# Tuning a Minibinder Against a TPM Domain

Our target was a TPM domain-containing protein from Bythopirellula goksoeyrii. The site comprised an exposed strand, flanking helices and nearby loops.

Target sequence: MKSMNSMSKEASDRITEAVSAAEYRTSAEIKVIVLSYCWTDIREKAESLFYKYELHETQDRNAVMILLVLVNHEFLVYGDKGIHEKVEEDFWSTVCSAMREKFQAGNLVDGLCTGVERVGDQLATYFPRAEDDVNEVTDEVVHED

Our starting 67-residue minibinder: QFLQYIQSKDGMAVVYWFKDEEAYKEYQAFKKTFKKTKNFEEAISEFSPKNREYFKEFIEEFKKANQ

In silico complex, binder last:
């Protein structure tokens, strides 16, 4: 099992650009978080990070978090209840399968961008950005240990 | 090639990209044993000899993070 304990600046910039493009089309927030490792339950960690970054505080409960754990070969996609209740039953599994194919091939950036783009398409469908809100885009990629 | 998908009722999906189901089961046993015992060598012993090479980088990083 090969792992990478951090991302290059070029990789982070590509992911930030993908998040920015997706958030441009929607009023929802997408947060990508990359950890080197996680020795506790990834679901408990995801809940902690969701609270830490205040993703539960959107008016429409529509934030989506993508959490990648490099050394553990684990990732997690978490859609808040507002978006989860609107997507098709198999949407999350379909997104995760597409991302996994890229990760399995060693293409971490492509996998994350694929997830962001697919999630972004659904968010744009159900929570479109009003035309006069284009200047309020948040696009940070978070790196934590 | 193995994908384990676990979805909670709150729209949370967890995915692992291990080479096969055996590697996934050994990884889960490793986590469970370390959580229960906090014993580094006992947890690593959950990996079979053939999968220790597959997990070599993970084991090295785990050792570094828990020293």

Every structure and binding effect here, however plausible, was predicted rather than measured. Each variant was built on the best design so far, which we call the parent sequence.

## 1. E61L, F62W, N66L

We began in the binder's third helix, where Glu61 touched the target's Val71, Phe62 rested on Trp39, and Asn66 grazed it. Relative to the parent sequence, these mutations left the predicted association about the same, and were dropped. Leu61 added target Asn5, Trp62 stayed on Trp39, and Leu66 made no lasting contact. Extra hydrophobic bulk apparently bought little.

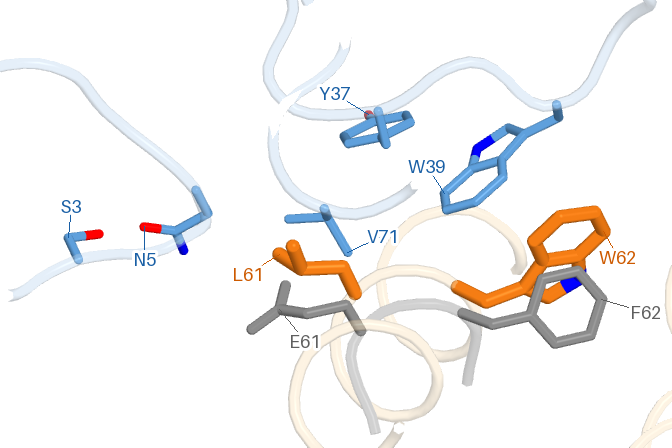
E61L and F62W (old side chains gray, new orange) beside target Asn5, Trp39 and Val71 (blue). Each close-up shows one of several predicted models, with close polar atoms joined by dashes; the description keeps to bonds found in a majority of the models.

## 2. Y5E, I6D

Neither first-strand residue had held a steady contact. Versus the parent sequence, the variant was predicted to bind about equally well, so the parent stayed. Asp6 formed a salt bridge with target Arg43, but Glu5 only brushed the surface. Desolvating the charges may have offset their attraction.

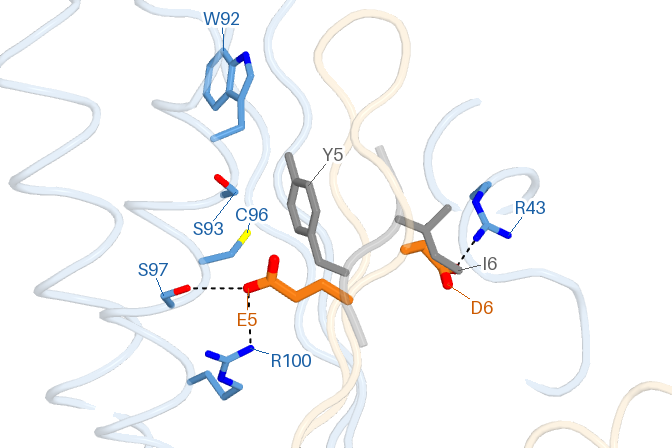
I6D and Y5E near target Arg43, Ser93 and Cys96.

## 3. Q7R, F55V

Binder Gln7 had skimmed target His84 and Trp92, while Phe55 lay against Met1. In terms of predicted binding, this was a step backward, and we kept the parent. No reliable pose emerged, so the contacts offered no explanation.

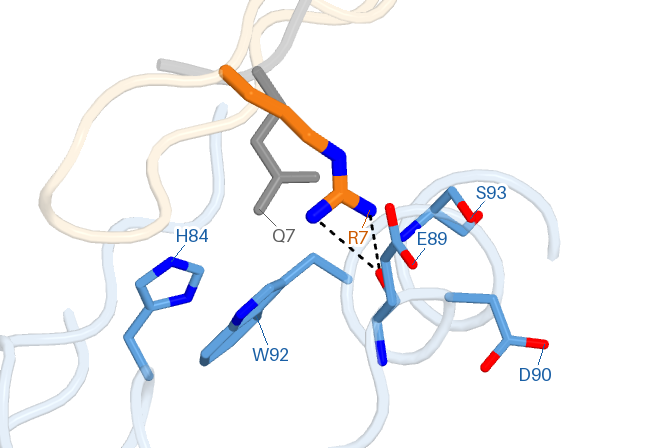
Q7R near target His84 and Trp92.

## 4. V15W, W17Q, Y54R

In the binder's second strand, Val15 and Trp17 had paired with the target's strand and covered Phe75, with Trp17 reaching Phe103. Tyr54 touched target Met1. The modelled interaction lost a great deal of strength, and the variant was discarded. It could not be placed confidently; crowding at 15 or losing the ring at 17 were plausible causes.

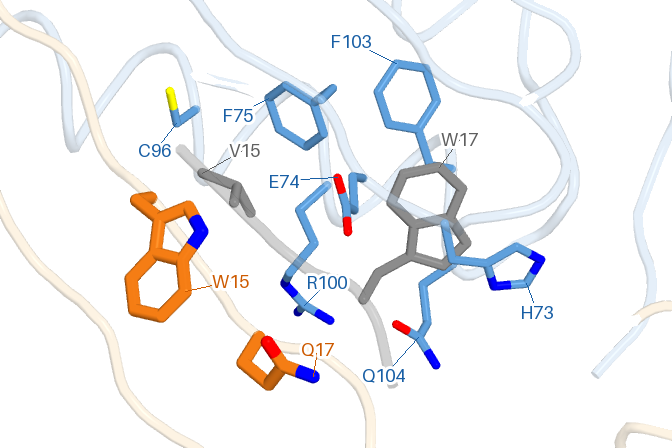
W17Q and V15W, overlaid on the parent's pose, near target His73, Phe75 and Phe103.

## 5. E57Q, A65V

Binder Glu57 had brushed the target's N-terminus, and Ala65 touched Tyr37 and Trp39. In silico, affinity hardly moved, so the parent remained. Gln57 stayed peripheral and Val65 kept the same partners, which probably explained the tie.

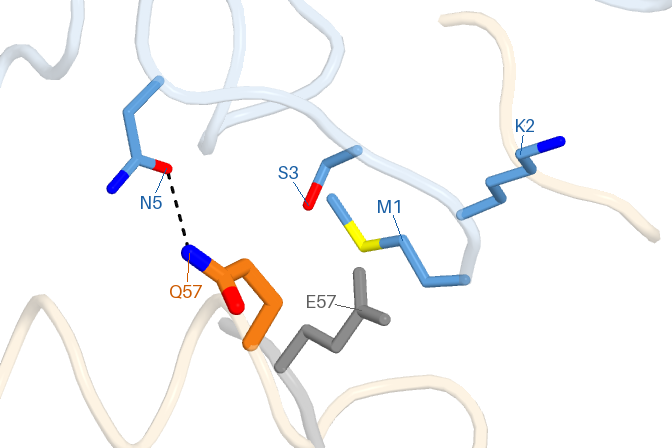
E57Q beside target Met1, Ser3 and Asn5.

## 6. A13T, E61R

Binder Ala13 had paired its backbone with target Val77, while Glu61 touched Val71. With both mutations, predicted affinity increased, giving us a new parent sequence. Thr13 kept the pairing and reached target Cys96; Arg61 lay against Asn5, Tyr37 and Trp39. Threonine suits strands and arginine packs well on aromatic rings, so either could have helped.

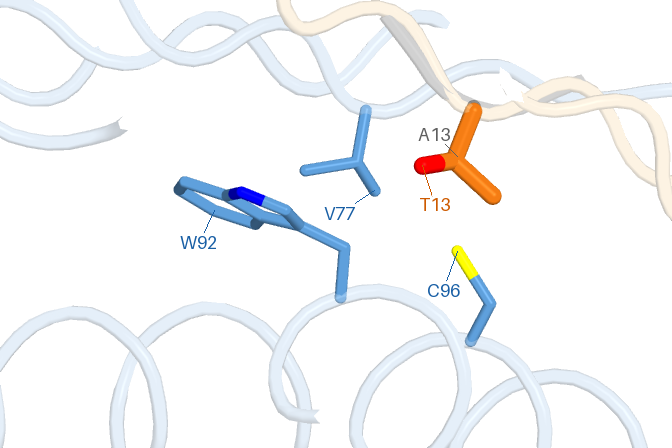
A13T near target Val77, Trp92 and Cys96.

## 7. W17L, F58T, A65L

Binder Trp17 had hydrogen-bonded to target His73 and spanned Phe75 and Phe103. Phe58 covered Trp39, Val71 and Asn72, and Ala65 touched Trp39. These mutations greatly weakened the predicted association and were rejected. Leu17 touched only Phe75 and Arg100, without the hydrogen bonds, while Thr58 lost Trp39 and Leu65 kept it. Shrinking two aromatic residues probably left too much surface uncovered.

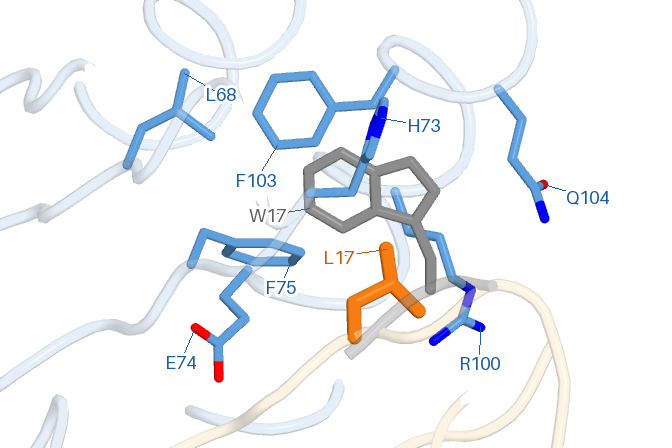
W17L among target His73, Phe75, Arg100 and Phe103.

## 8. S8E, A65D

Binder Ser8 had lacked a steady partner, and Ala65 sat on target Trp39. This variant was predicted to be the stronger binder, and became the parent. Glu8 merely grazed target Ser93, and Asp65 stayed on Trp39, which explained little. New hydrogen bonds from the backbones of binder Tyr16 and Phe18 to target Arg100 and Gln104 may have contributed, although other contacts disappeared.

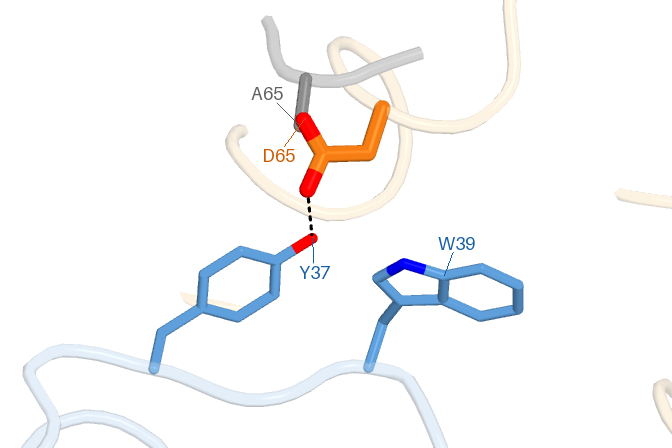
A65D beside target Tyr37 and Trp39.

## 9. L3K, Q7D, V15I

Binder Leu3 had no lasting contact, Gln7 brushed target Arg43, and Val15 touched Phe75, Cys96 and Arg100. For predicted binding, this was an improvement, and all three mutations were carried forward. Lys3 stayed free, Asp7 formed a salt bridge with Arg43, and Ile15 traded Arg100 for Met99. Charge pairing and a snugger hydrophobic fit were both credible reasons.

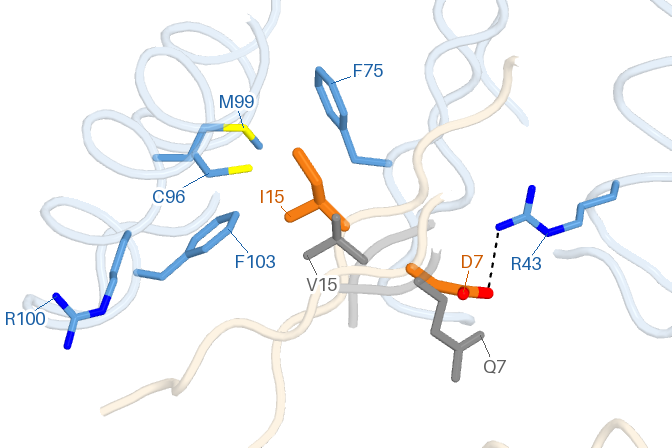
V15I and Q7D near target Arg43, Phe75, Cys96 and Met99.

## 10. F62M, N66H

Binder Phe62 had leaned on target Trp39, which Asn66 scarcely reached. The modelled interaction kept roughly its strength, so the parent stood. Both new side chains contacted Trp39, but binder Lys31 and Lys35 lost polar contacts. Gains and losses may have cancelled.

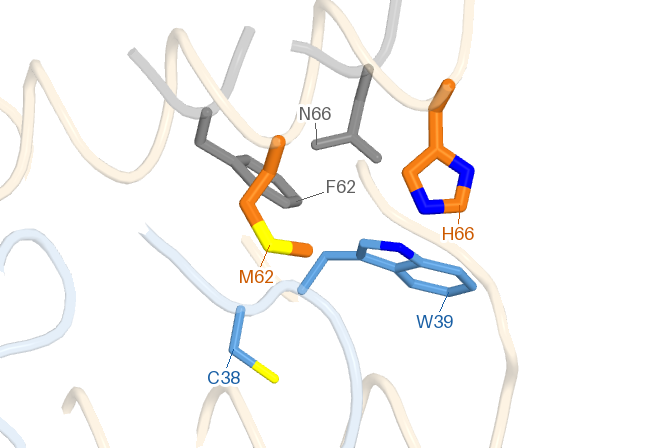
F62M and N66H beside target Cys38 and Trp39.

## 11. I6A, Y54H

By now binder Ile6 rested on target Cys96, and Tyr54 held Met1 through packing and a backbone hydrogen bond. In silico, these mutations lowered affinity, and were set aside. Both smaller replacements only grazed their partners, and binder Phe18 also lost Met1. Reduced nonpolar contact was the likely cost.

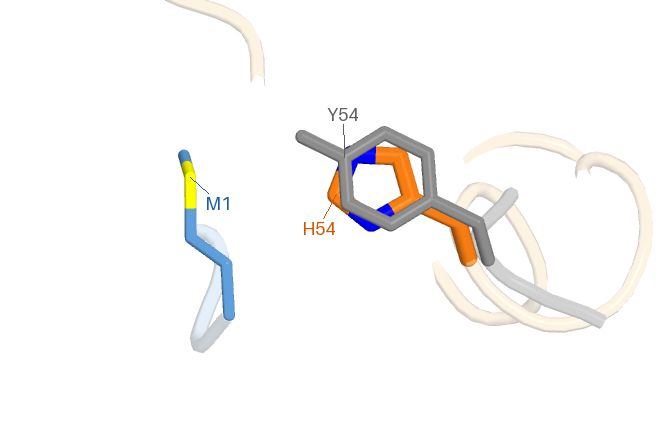
Y54H beside target Met1.

## 12. Q4I, F58L

Binder Gln4 had touched target Cys96 and Arg100, hydrogen-bonding to the Cys96 backbone. Phe58 contacted Met1, Trp39, Val71 and Asn72. Predicted affinity increased, and this variant became the parent. Ile4 gave up the hydrogen bond but added Met99 and Phe103, while Leu58 retained Met1 and Trp39. Binder Ile6 and Glu8 also engaged target Trp92. Better coverage of this hydrophobic helix face was plausibly responsible, though neither mutation was tested alone.

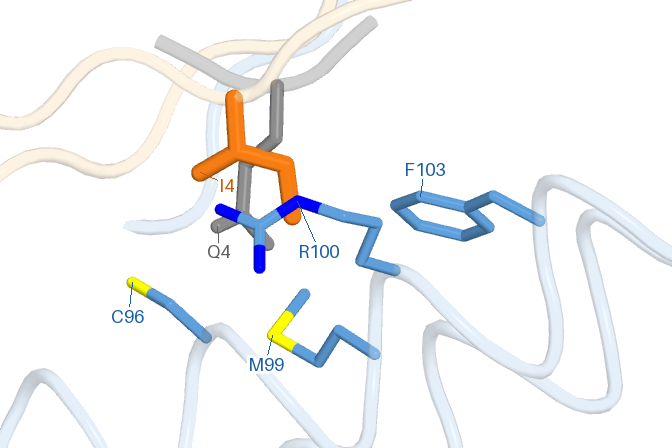
Q4I against target Cys96, Met99, Arg100 and Phe103.

## 13. M12K, F62E

Binder Met12 had stretched across target Arg43, Ala46, Glu47 and Tyr78, and Phe62 lay on Trp39. Relative to the parent sequence, the predicted association weakened sharply, so neither mutation was kept. Lys12 lost Ala46 and Glu47, and its charge sat near Arg43. Glu62 still touched Trp39, but nonpolar side chains probably suited both places better.

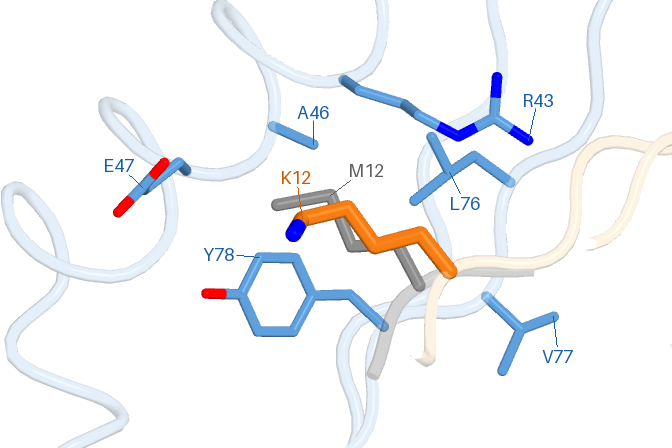
M12K near target Arg43, Ala46, Glu47 and Tyr78.

## 14. I4L, E57M

Binder Ile4 had covered the target helix from Cys96 to Phe103, while Glu57 skimmed the N-terminus. The variant was predicted to be about as good a binder, and the parent stayed. Leu4 kept the same partners, and Met57 settled on target Ser3. Position 4 seemed to accept either branched shape.

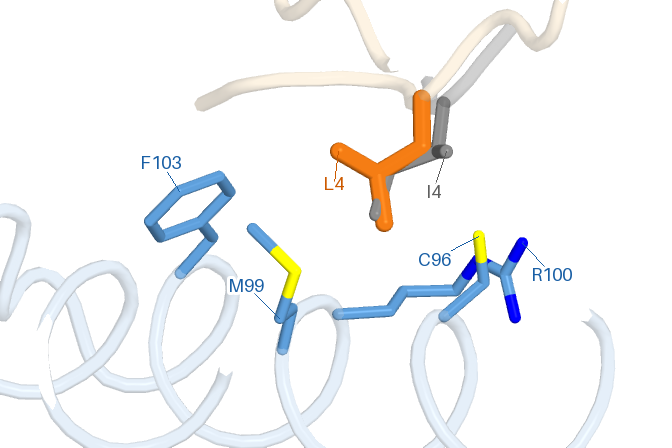
I4L against target Cys96, Met99, Arg100 and Phe103.

## 15. G11I, L58K

Binder Gly11, in a loop, had paired its backbone with target Gly79, and Leu58 touched Met1 and Trp39. In terms of predicted binding, this was a large step backward, and the variant was abandoned. With no trustworthy pose, we could only guess: isoleucine may have strained the loop, or lysine buried a charge.

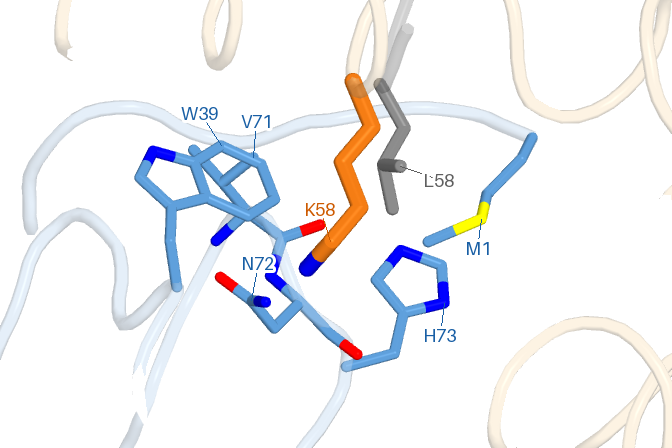
L58K, overlaid on the parent's pose, near target Met1, Trp39 and Val71.

## 16. Y16D, K31M, E57D

Binder Tyr16 had rested on target Glu74. Lys31, in the first helix, formed a salt bridge with Glu74, bonded to the Cys38 and Thr40 backbones and touched Trp39; Glu57 was marginal. The modelled interaction lost much of its strength, and we kept the parent. The pose shifted: Asp16 paired with target Arg100, Met31 retained only Trp39, and Asp57 had no stable partner. Removing a positive charge and adding a negative one near Glu74 may have displaced the binder.

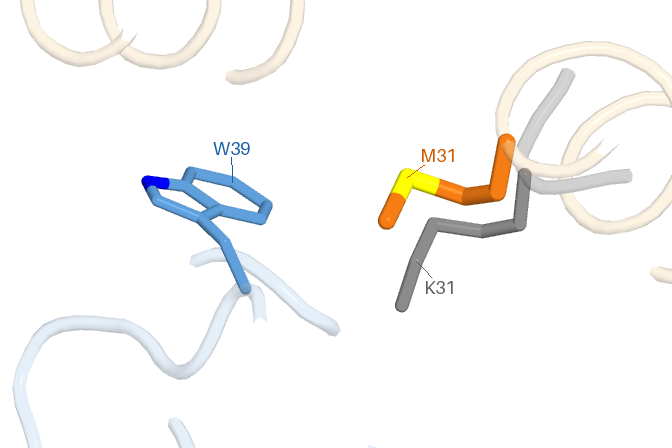
K31M beside target Trp39, with the parent overlaid on the variant's pose.

## What the predictions favored

Variant 12 was the best overall, with a confidently modelled interface and far stronger predicted binding than the start. It carried L3K, Q4I, Q7D, S8E, A13T, V15I, F58L, E61R and A65D.

Final sequence: QFKIYIDEKDGMTVIYWFKDEEAYKEYQAFKKTFKKTKNFEEAISEFSPKNREYFKELIERFKKDNQ

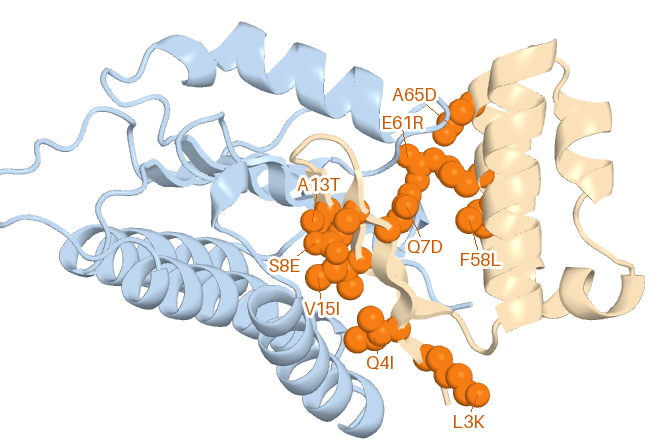
The final complex, with the target pale blue, the binder pale orange and mutated side chains as orange spheres.

Because mutations came in groups, individual preferences remained inferences. The predictions favored a binder strand paired with the target's His73 to Gly79, carrying glycine at 11, methionine at 12, threonine at 13, isoleucine at 15 and tryptophan at 17. Isoleucine or leucine at binder position 4 suited the target's Met99 and Phe103.

Around target Trp39 and Met1, they favored tyrosine at binder position 54, hydrophobic residues at 58 and 62, arginine at 61 and aspartate at 65. Elsewhere, they favored matched charges: binder Asp7 with target Arg43, and binder Lys31 with target Glu74.

They argued against shrinking binder Trp17 or Tyr54, enlarging Gly11, charging positions 12, 58 or 62, and disturbing Tyr16 and Lys31. A new salt bridge did not guarantee better predicted binding, and added bulk at the rim brought little.